# Fitting a helical minibinder to a glutaredoxin-like protein

A surface that mixes greasy side chains with charged groups and exposed backbone poses a chemical problem: a binder must cover the nonpolar parts without leaving polar groups stripped of water and unpaired. The target here, a YruB-family glutaredoxin-like protein from Thermotogota, presented such a surface across helices and loops.

Target sequence: MYKITVYTAPGCPYCVKVKSYLRELGLKFTEVDVSKSQKDAEKLVRRTGQTGVPVVEIGNQLVIGFDRARIDKLLGVR

Starting sequence of the 67-residue minibinder: SSEAREMARRIREAIAELRRVADDELSRKVIESAERLLRSGDEERLIAEYAFVYDILRIFIRARARR

This is the structural model for those sequences.
């Protein structure tokens, strides 16, 4: 079972949407607020080359934004 | 809209501040990403991404300014 981490920031509407979607699927995830962790913010920029949230980490794969099709594919849903 | 213009102004100011305190590769990527957002002219995208883009800029500024 893949570990799921959602990188978020305060006041992020699509972060709310992606979390709601994961909850609808019955999936547990860790939430990381990148505004409170310099280390996590720098790691995200290093791995993605950009600063957008949400970013969903599934295993070792990153999904930038609420890309439902990509999330479904990586999780084997649908 | 006046909300999007204010957000863009704050991002531009933060970009300028980060440039003054840092020239490392990660800082340049943060600046480029923020500038791409501003150049897009997409107000809906700017409003949706503003909180994170602005917070990331501030985080990098604080980290580099402490030196």
């Amino acid at each position: 079972m893949y570990k799921i981490t959602v990188y978020t920031a305060p006041g992020c509407p699509y972060c709310v949407k992606v979390k709601s979607y994961l909850r609808e699927l019955g999936l547990k995830f860790t939430e990381v607020d990148v505004s409170k962790s310099q280390k996590d913010a720098e790691k995200l920029v290093r791995r993605t080359g950009q600063t957008g949230v949400p970013v969903v980490e599934i295993g070792n794969q990153l999904v930038i934004g609420f890309d439902r099709a990509r999330i479904d594919k990586l999780l084997g849903v649908r | 809209s006046s909300e999007a213009r204010e957000m863009a102004r704050r991002i531009r100011e933060a970009i300028a501040e980060l440039r003054r305190v840092a020239d490392d590769e990660l800082s340049r990527k943060v600046i480029e990403s923020a500038e791409r957002l501003l150049r897009s002219g997409d107000e809906e995208r700017l409003i949706a991404e503003y909180a994170f883009v602005y917070d990331i800029l501030r985080i990098f500024i604080r980290a580099r300014a402490r030196r």

All structures and outcomes below were predicted by a model, and none was verified by experiment. Each variant was compared with the baseline, the best design up to that point. The first baseline was the starting design, which the model could not place on the target with confidence.

## Variant 1: L26F/V30A/V53I

Binder L26 became aromatic and V30 shrank in helix 2, while binder V53 grew slightly in helix 3. None had a known partner. The predicted verdict for binding was impairment. The variant also lacked a reliable placement, so contacts could not explain the loss.

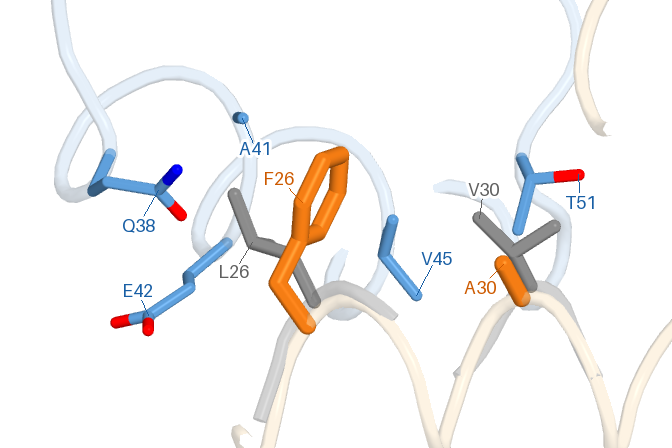
L26F/V30A near target A41, E42, V45 and T51, with the old binder laid onto the new pose, old side chains gray, new ones orange and target residues blue. Each close-up shows one of several predicted models, with close polar atoms joined by dashes; some don't hold up in repeat predictions, and the text doesn't count them.

## Variant 2: L26A/F52A

Two large hydrophobic binder residues, L26 and helix 3's F52, were cut back to alanine. In simulations, this variant was predicted to bind less favorably than the baseline. Its position remained uncertain, and neither truncation could be blamed alone.

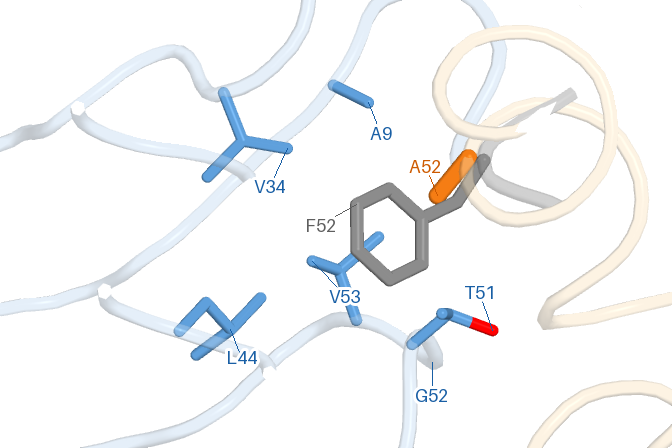
F52A with target A9, V34, T51 and V53.

## Variant 3: A51L/F52V/F60Y

Along binder helix 3, A51 gained bulk, F52 lost its ring and F60 acquired a hydroxyl. Together these changes weakened predicted binding. No trustworthy interface emerged to show why.

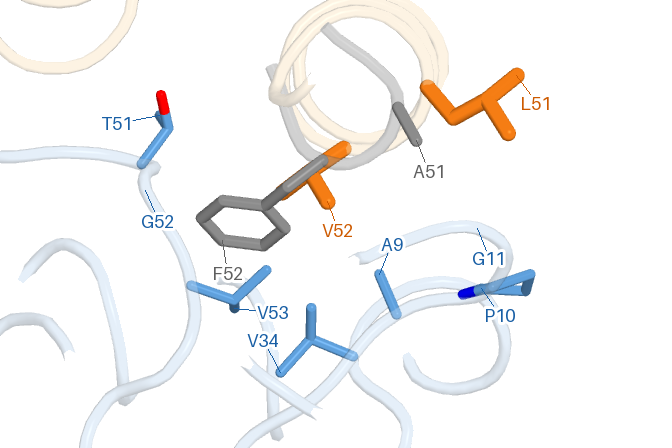
A51L/F52V beside target A9, P10, G11 and T51.

## Variant 4: A48I/A51H/I56E

Two alanines in binder helix 3 grew larger, and nonpolar I56 became acidic. Per the model, this probably impaired recognition of the target. Burying a charge can be costly, but without a settled pose that remained speculation.

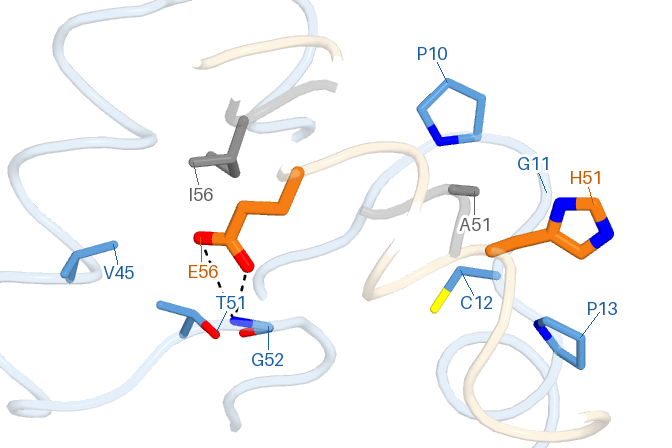
A51H/I56E near target P10, G11, V45 and T51.

## Variant 5: L26A/A63P

Binder L26 was shortened, and proline replaced A63 late in helix 3. The computed result was poorer binding, again with no dependable placement. Proline tends to disrupt helices, although its effect was not isolated here.

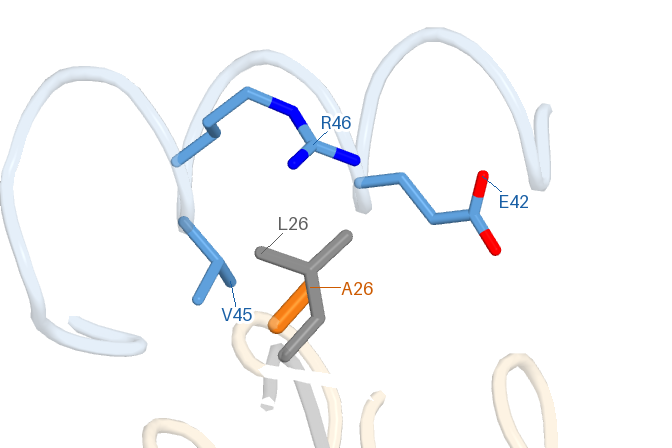
L26A with target E42, V45 and R46.

## Variant 6: V30L/I59T

Binder V30 was lengthened, while I59 in helix 3 became smaller and more polar. The simulated complex was less favorable than the baseline's, and its geometry was too uncertain to suggest a cause.

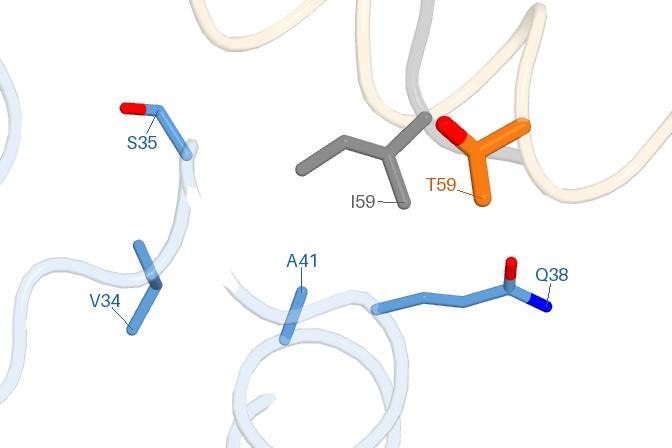
I59T among target V34, S35, Q38 and A41.

## Variant 7: A48Q/F60K

An amide and a positive charge replaced two nonpolar side chains in binder helix 3. The pair weakened modelled binding and yielded no reliable contacts to interpret.

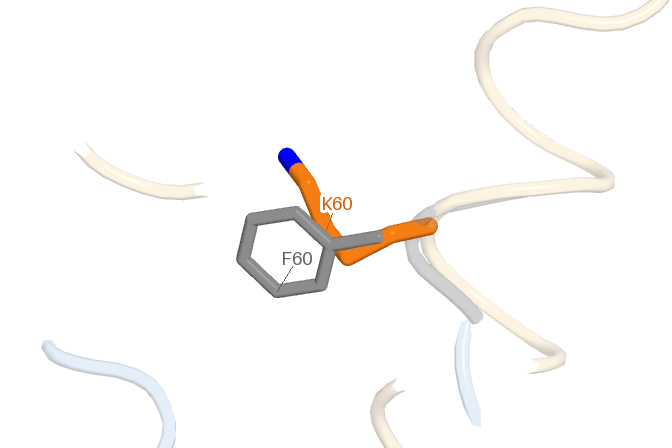
F60K with the old binder laid onto the new pose and no target residue close enough to draw.

## Variant 8: I56F

Binder I56 alone exchanged its branched side chain for an aromatic ring. According to the model, recognition probably stayed about the same. The extra hydrophobic bulk did not settle where the binder sat.

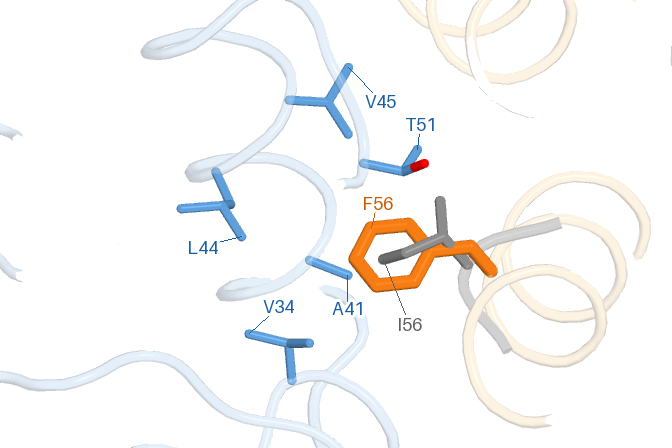
I56F near target V34, A41, V45 and T51.

## Variant 9: A22G/D55I/A63S

Binder loop residue A22 became glycine, while in helix 3, D55 lost its charge and A63 gained a hydroxyl. None had an established contact. The predicted verdict was essentially no change.

Contacts could nevertheless be assigned: I55 lay against target S35, S63 touched and hydrogen-bonded to target Q38, and G22 had no steady partner. Plausible contacts were apparently not enough to displace the baseline.

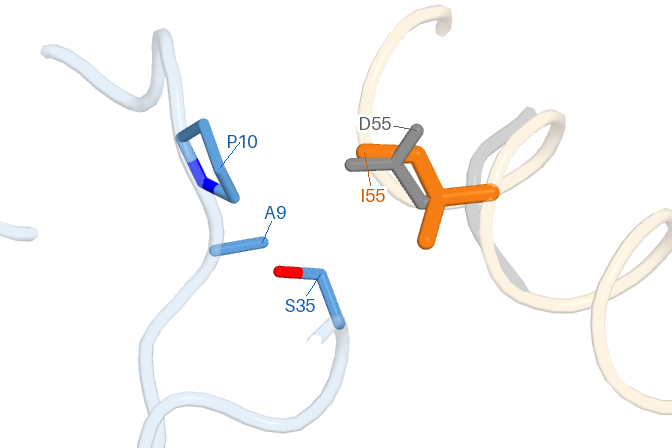
D55I beside target A9, P10 and S35.

## Variant 10: L26Y/I59L/F60H

Polar rings replaced binder L26 and F60, and I59 became its isomer, leucine. The variant was computed to bind less favorably than the baseline, which was still the starting design. No credible pose accounted for the decline.

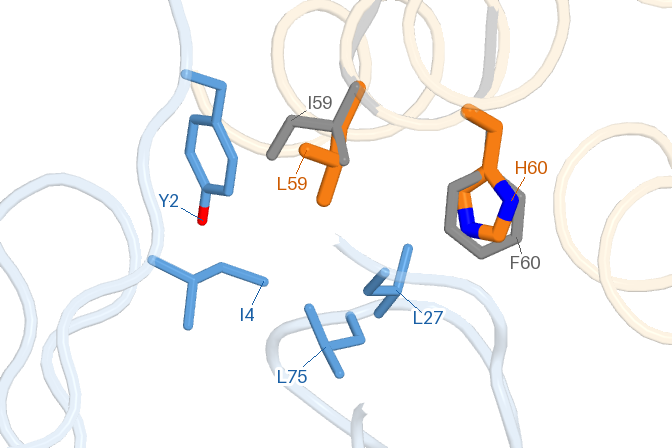
I59L/F60H near target Y2, I4, L27 and L75, with the old binder laid onto the new pose.

## Variant 11: F52H

Binder F52, with no established partner, traded its phenyl ring for an imidazole. This single change greatly strengthened predicted binding and became the baseline.

The binder now had a defined position. H52 rested against target A9 and V53 and hydrogen-bonded to the backbone of target T51. Histidine probably suited this loop surface because it offered both a flat ring for packing and a nitrogen for pairing with backbone. Phenylalanine could not supply that side-chain bond, nor could the alanine and valine tried earlier.

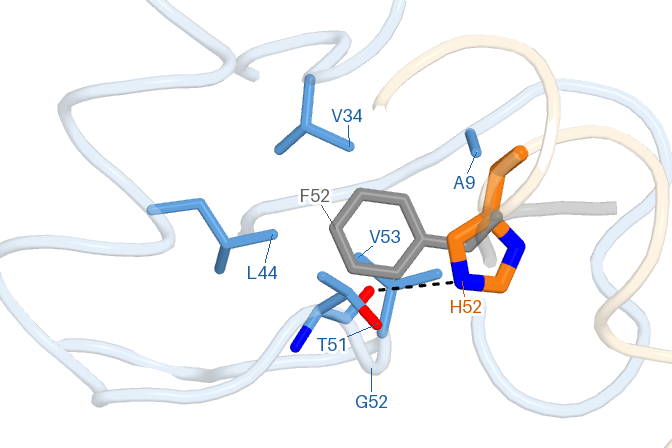
F52H among target A9, T51, G52 and V53.

## Variant 12: A48M/I56F

Binder A48, which grazed target G11, and I56, which lay against target T51, were both enlarged. Per the model, recognition was probably impaired.

M48 only brushed target P13 and Y14, while F56 reached target V34, A41, V45 and T51. However, binder S33 in helix 2 lost its contact with target Q50 and its bond to the T51 backbone, and H52 lost target A9. The larger residues may have shifted the binder against these loops.

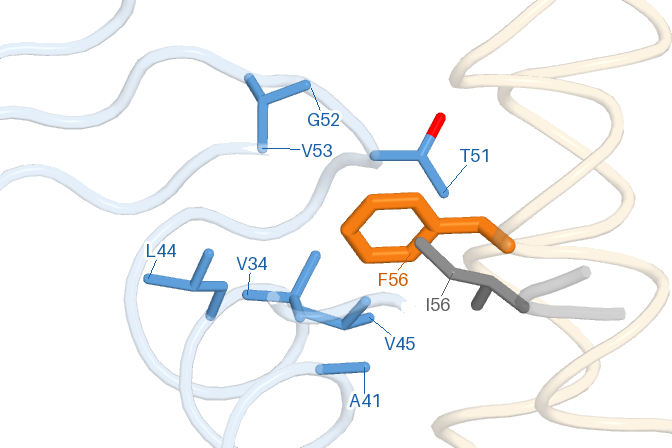
I56F with target V34, A41, V45 and T51.

## Variant 13: A14R/I56F/R62E

The same replacement of I56, a neighbor of target T51, accompanied charge changes at binder A14 in helix 1 and R62 in helix 3, neither in steady contact. The computed verdict was impairment.

R14 and E62 found no lasting partners. F56 touched target V34, A41, L44, V45 and T51, but binder H52 lost its backbone hydrogen bond. Broader packing may again have come at the expense of polar geometry.

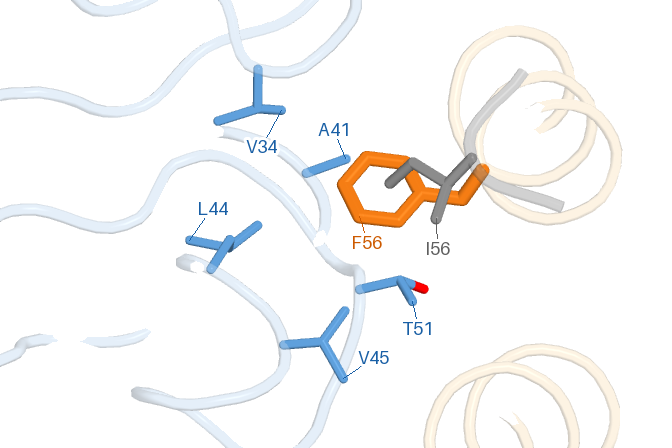
I56F amid target V34, A41, L44, V45 and T51.

## Variant 14: E44D/V53A/I56M

In binder helix 3, E44 had no steady partner, V53 skimmed target T51, and I56 pressed against that same threonine. With all three replaced, the variant was predicted to bind more favorably and became the baseline.

D44 and A53 made no steady contacts, while M56 spanned target A41 and T51. Binder S33 gave up its packing with target Q50 and its bond to the T51 side chain. Flexible, unbranched methionine may have fitted the space better, though the accompanying changes could have contributed.

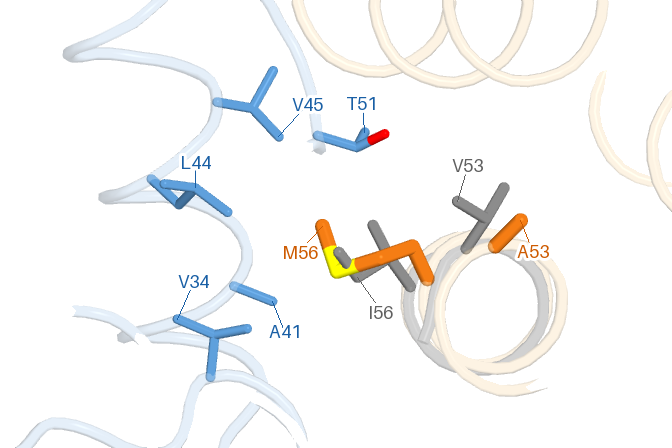
Binder changes V53A/I56M near target A41, V45 and T51.

## Variant 15: M56F

Binder M56, touching target A41 and T51, alone became phenylalanine. This sharply weakened predicted binding.

F56 added contacts with target V34 and V45, and binder S33 regained its bond to the T51 side chain. Yet both S33 and H52 lost their bonds to the T51 backbone, and binder F60 lost target A41. The rigid ring probably pushed the backbone-binding groups out of alignment. It may have been harmless in variant 8 because no settled interface existed to disturb.

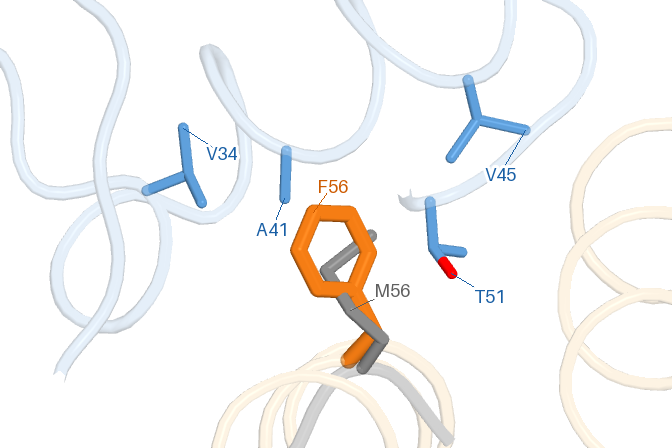
M56F against target V34, A41, V45 and T51.

## Variant 16: I59T/F60L

Binder I59 lay against target S35, Q38 and A41, and F60 covered target A41, E42 and V45. Both were made smaller. Per the model, this probably impaired recognition severely.

The binder could no longer be placed reliably. Shrinking adjacent side chains may have removed too much support along the target's helical surface, but their separate costs were unknown.

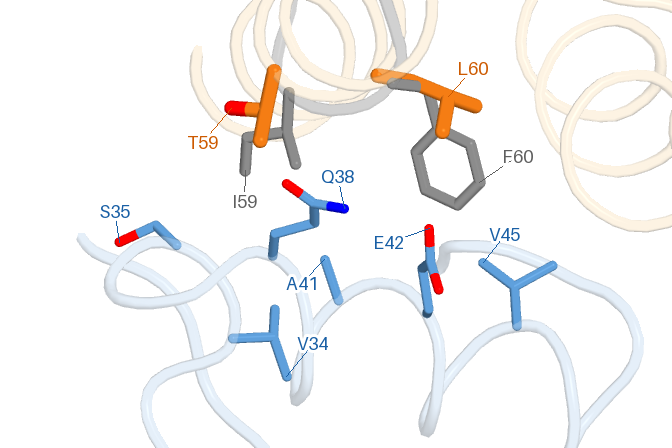
I59T/F60L near target S35, Q38, A41 and V45, with the variant laid onto the earlier design's pose.

## Variant 17: A48M/I59Q

Binder A48, just reaching target G11, became methionine, and I59, against target S35, Q38 and A41, became glutamine. The predicted verdict was improvement, and both changes entered the baseline.

M48 now packed against target G11, while Q59 hydrogen-bonded to target Q38 and the V34 backbone. Binder L26 gained contact with target E42, binder S33 bonded to the T51 side chain, and F60 exchanged target A41 for Q38, although H52 lost target A9. Glutamine's long, amide-tipped side chain plausibly matched this polar patch. Neither change was tested alone, and A48M had also appeared in the unfavorable variant 12.

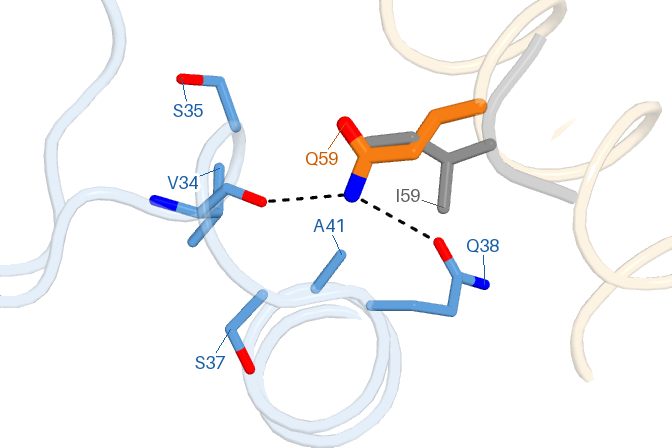
I59Q beside target V34, S35, Q38 and A41.

## Variant 18: K29N

Binder K29 in helix 2, lying along target V45 and G49, became shorter and neutral. From the simulations, the variant was expected to bind about as favorably as the baseline, which was retained.

N29 kept only target G49. Binder H52 regained target A9, while S33 lost its bond to the target T51 side chain. Lysine's charge and reach therefore seemed dispensable.

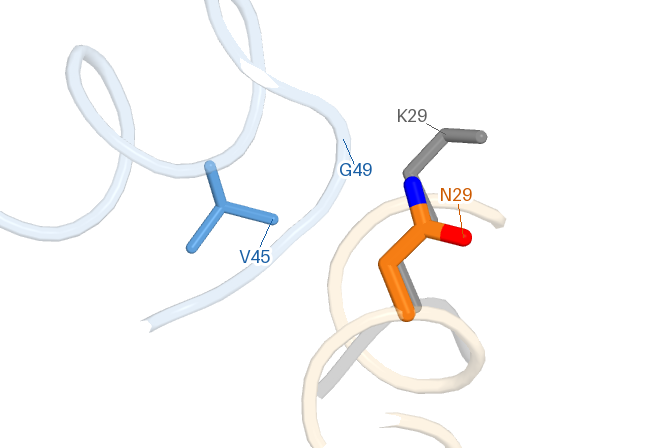
K29N with target V45 and G49.

## Variant 19: L26H

Histidine replaced binder L26, which nestled against target E42, V45 and R46. The change greatly weakened modelled binding, and the pose became unreliable.

Leucine probably suited the nonpolar surface formed by the valine and the carbon stems of its charged neighbors. A polar ring seemed a poor substitute. Alanine, phenylalanine and tyrosine here had also fared poorly, though only alongside other changes.

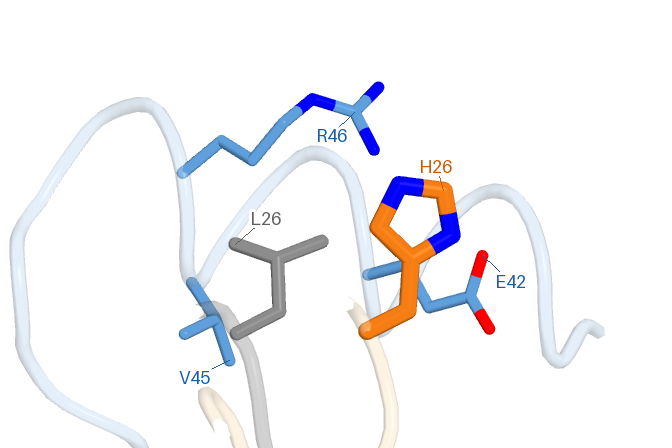
L26H near target E42, V45 and R46.

## What this target wants from a binder

The best design was variant 17, carrying E44D/A48M/F52H/V53A/I56M/I59Q. It was predicted to bind far better than the start, through a confidently modelled interface.

Final sequence: SSEAREMARRIREAIAELRRVADDELSRKVIESAERLLRSGDEDRLIMEYAHAYDMLRQFIRARARR

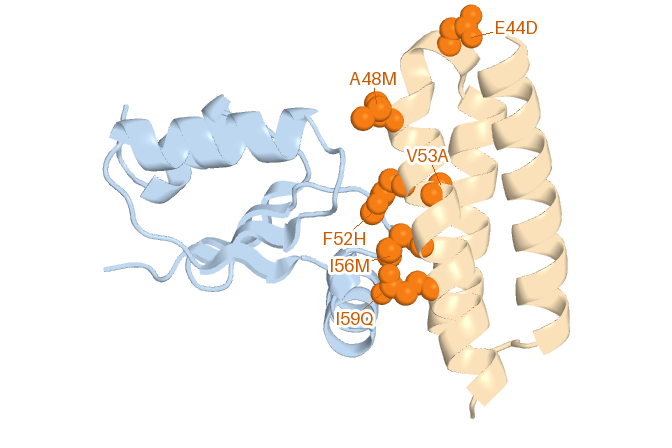
The final complex, with the target pale blue, the binder pale orange and side chains that differ from the start as orange spheres.

The predictions favored, above all, histidine at binder position 52, the only improvement isolated by a single change. Together with binder S33, it hydrogen-bonded to the backbone of target T51. Around these bonds they favored nonpolar cover: binder L26, V30 and F60 over target V45, and flexible M56 against target A41 and T51.

Toward the edges, the favored design placed glutamine at 59 for target Q38 and the V34 backbone, and methionine at 48 for target G11, choices supported only as a pair. Binder A63 touched target Q38, and R64 formed a salt bridge with target E42, though that arginine was never varied. Position 29 tolerated asparagine.

The predictions argued against histidine at 26, against shrinking 59 and 60 together, and against phenylalanine at 56 once the interface had formed. Extra packing was a poor trade whenever it came with lost hydrogen bonds to the target's T51 backbone.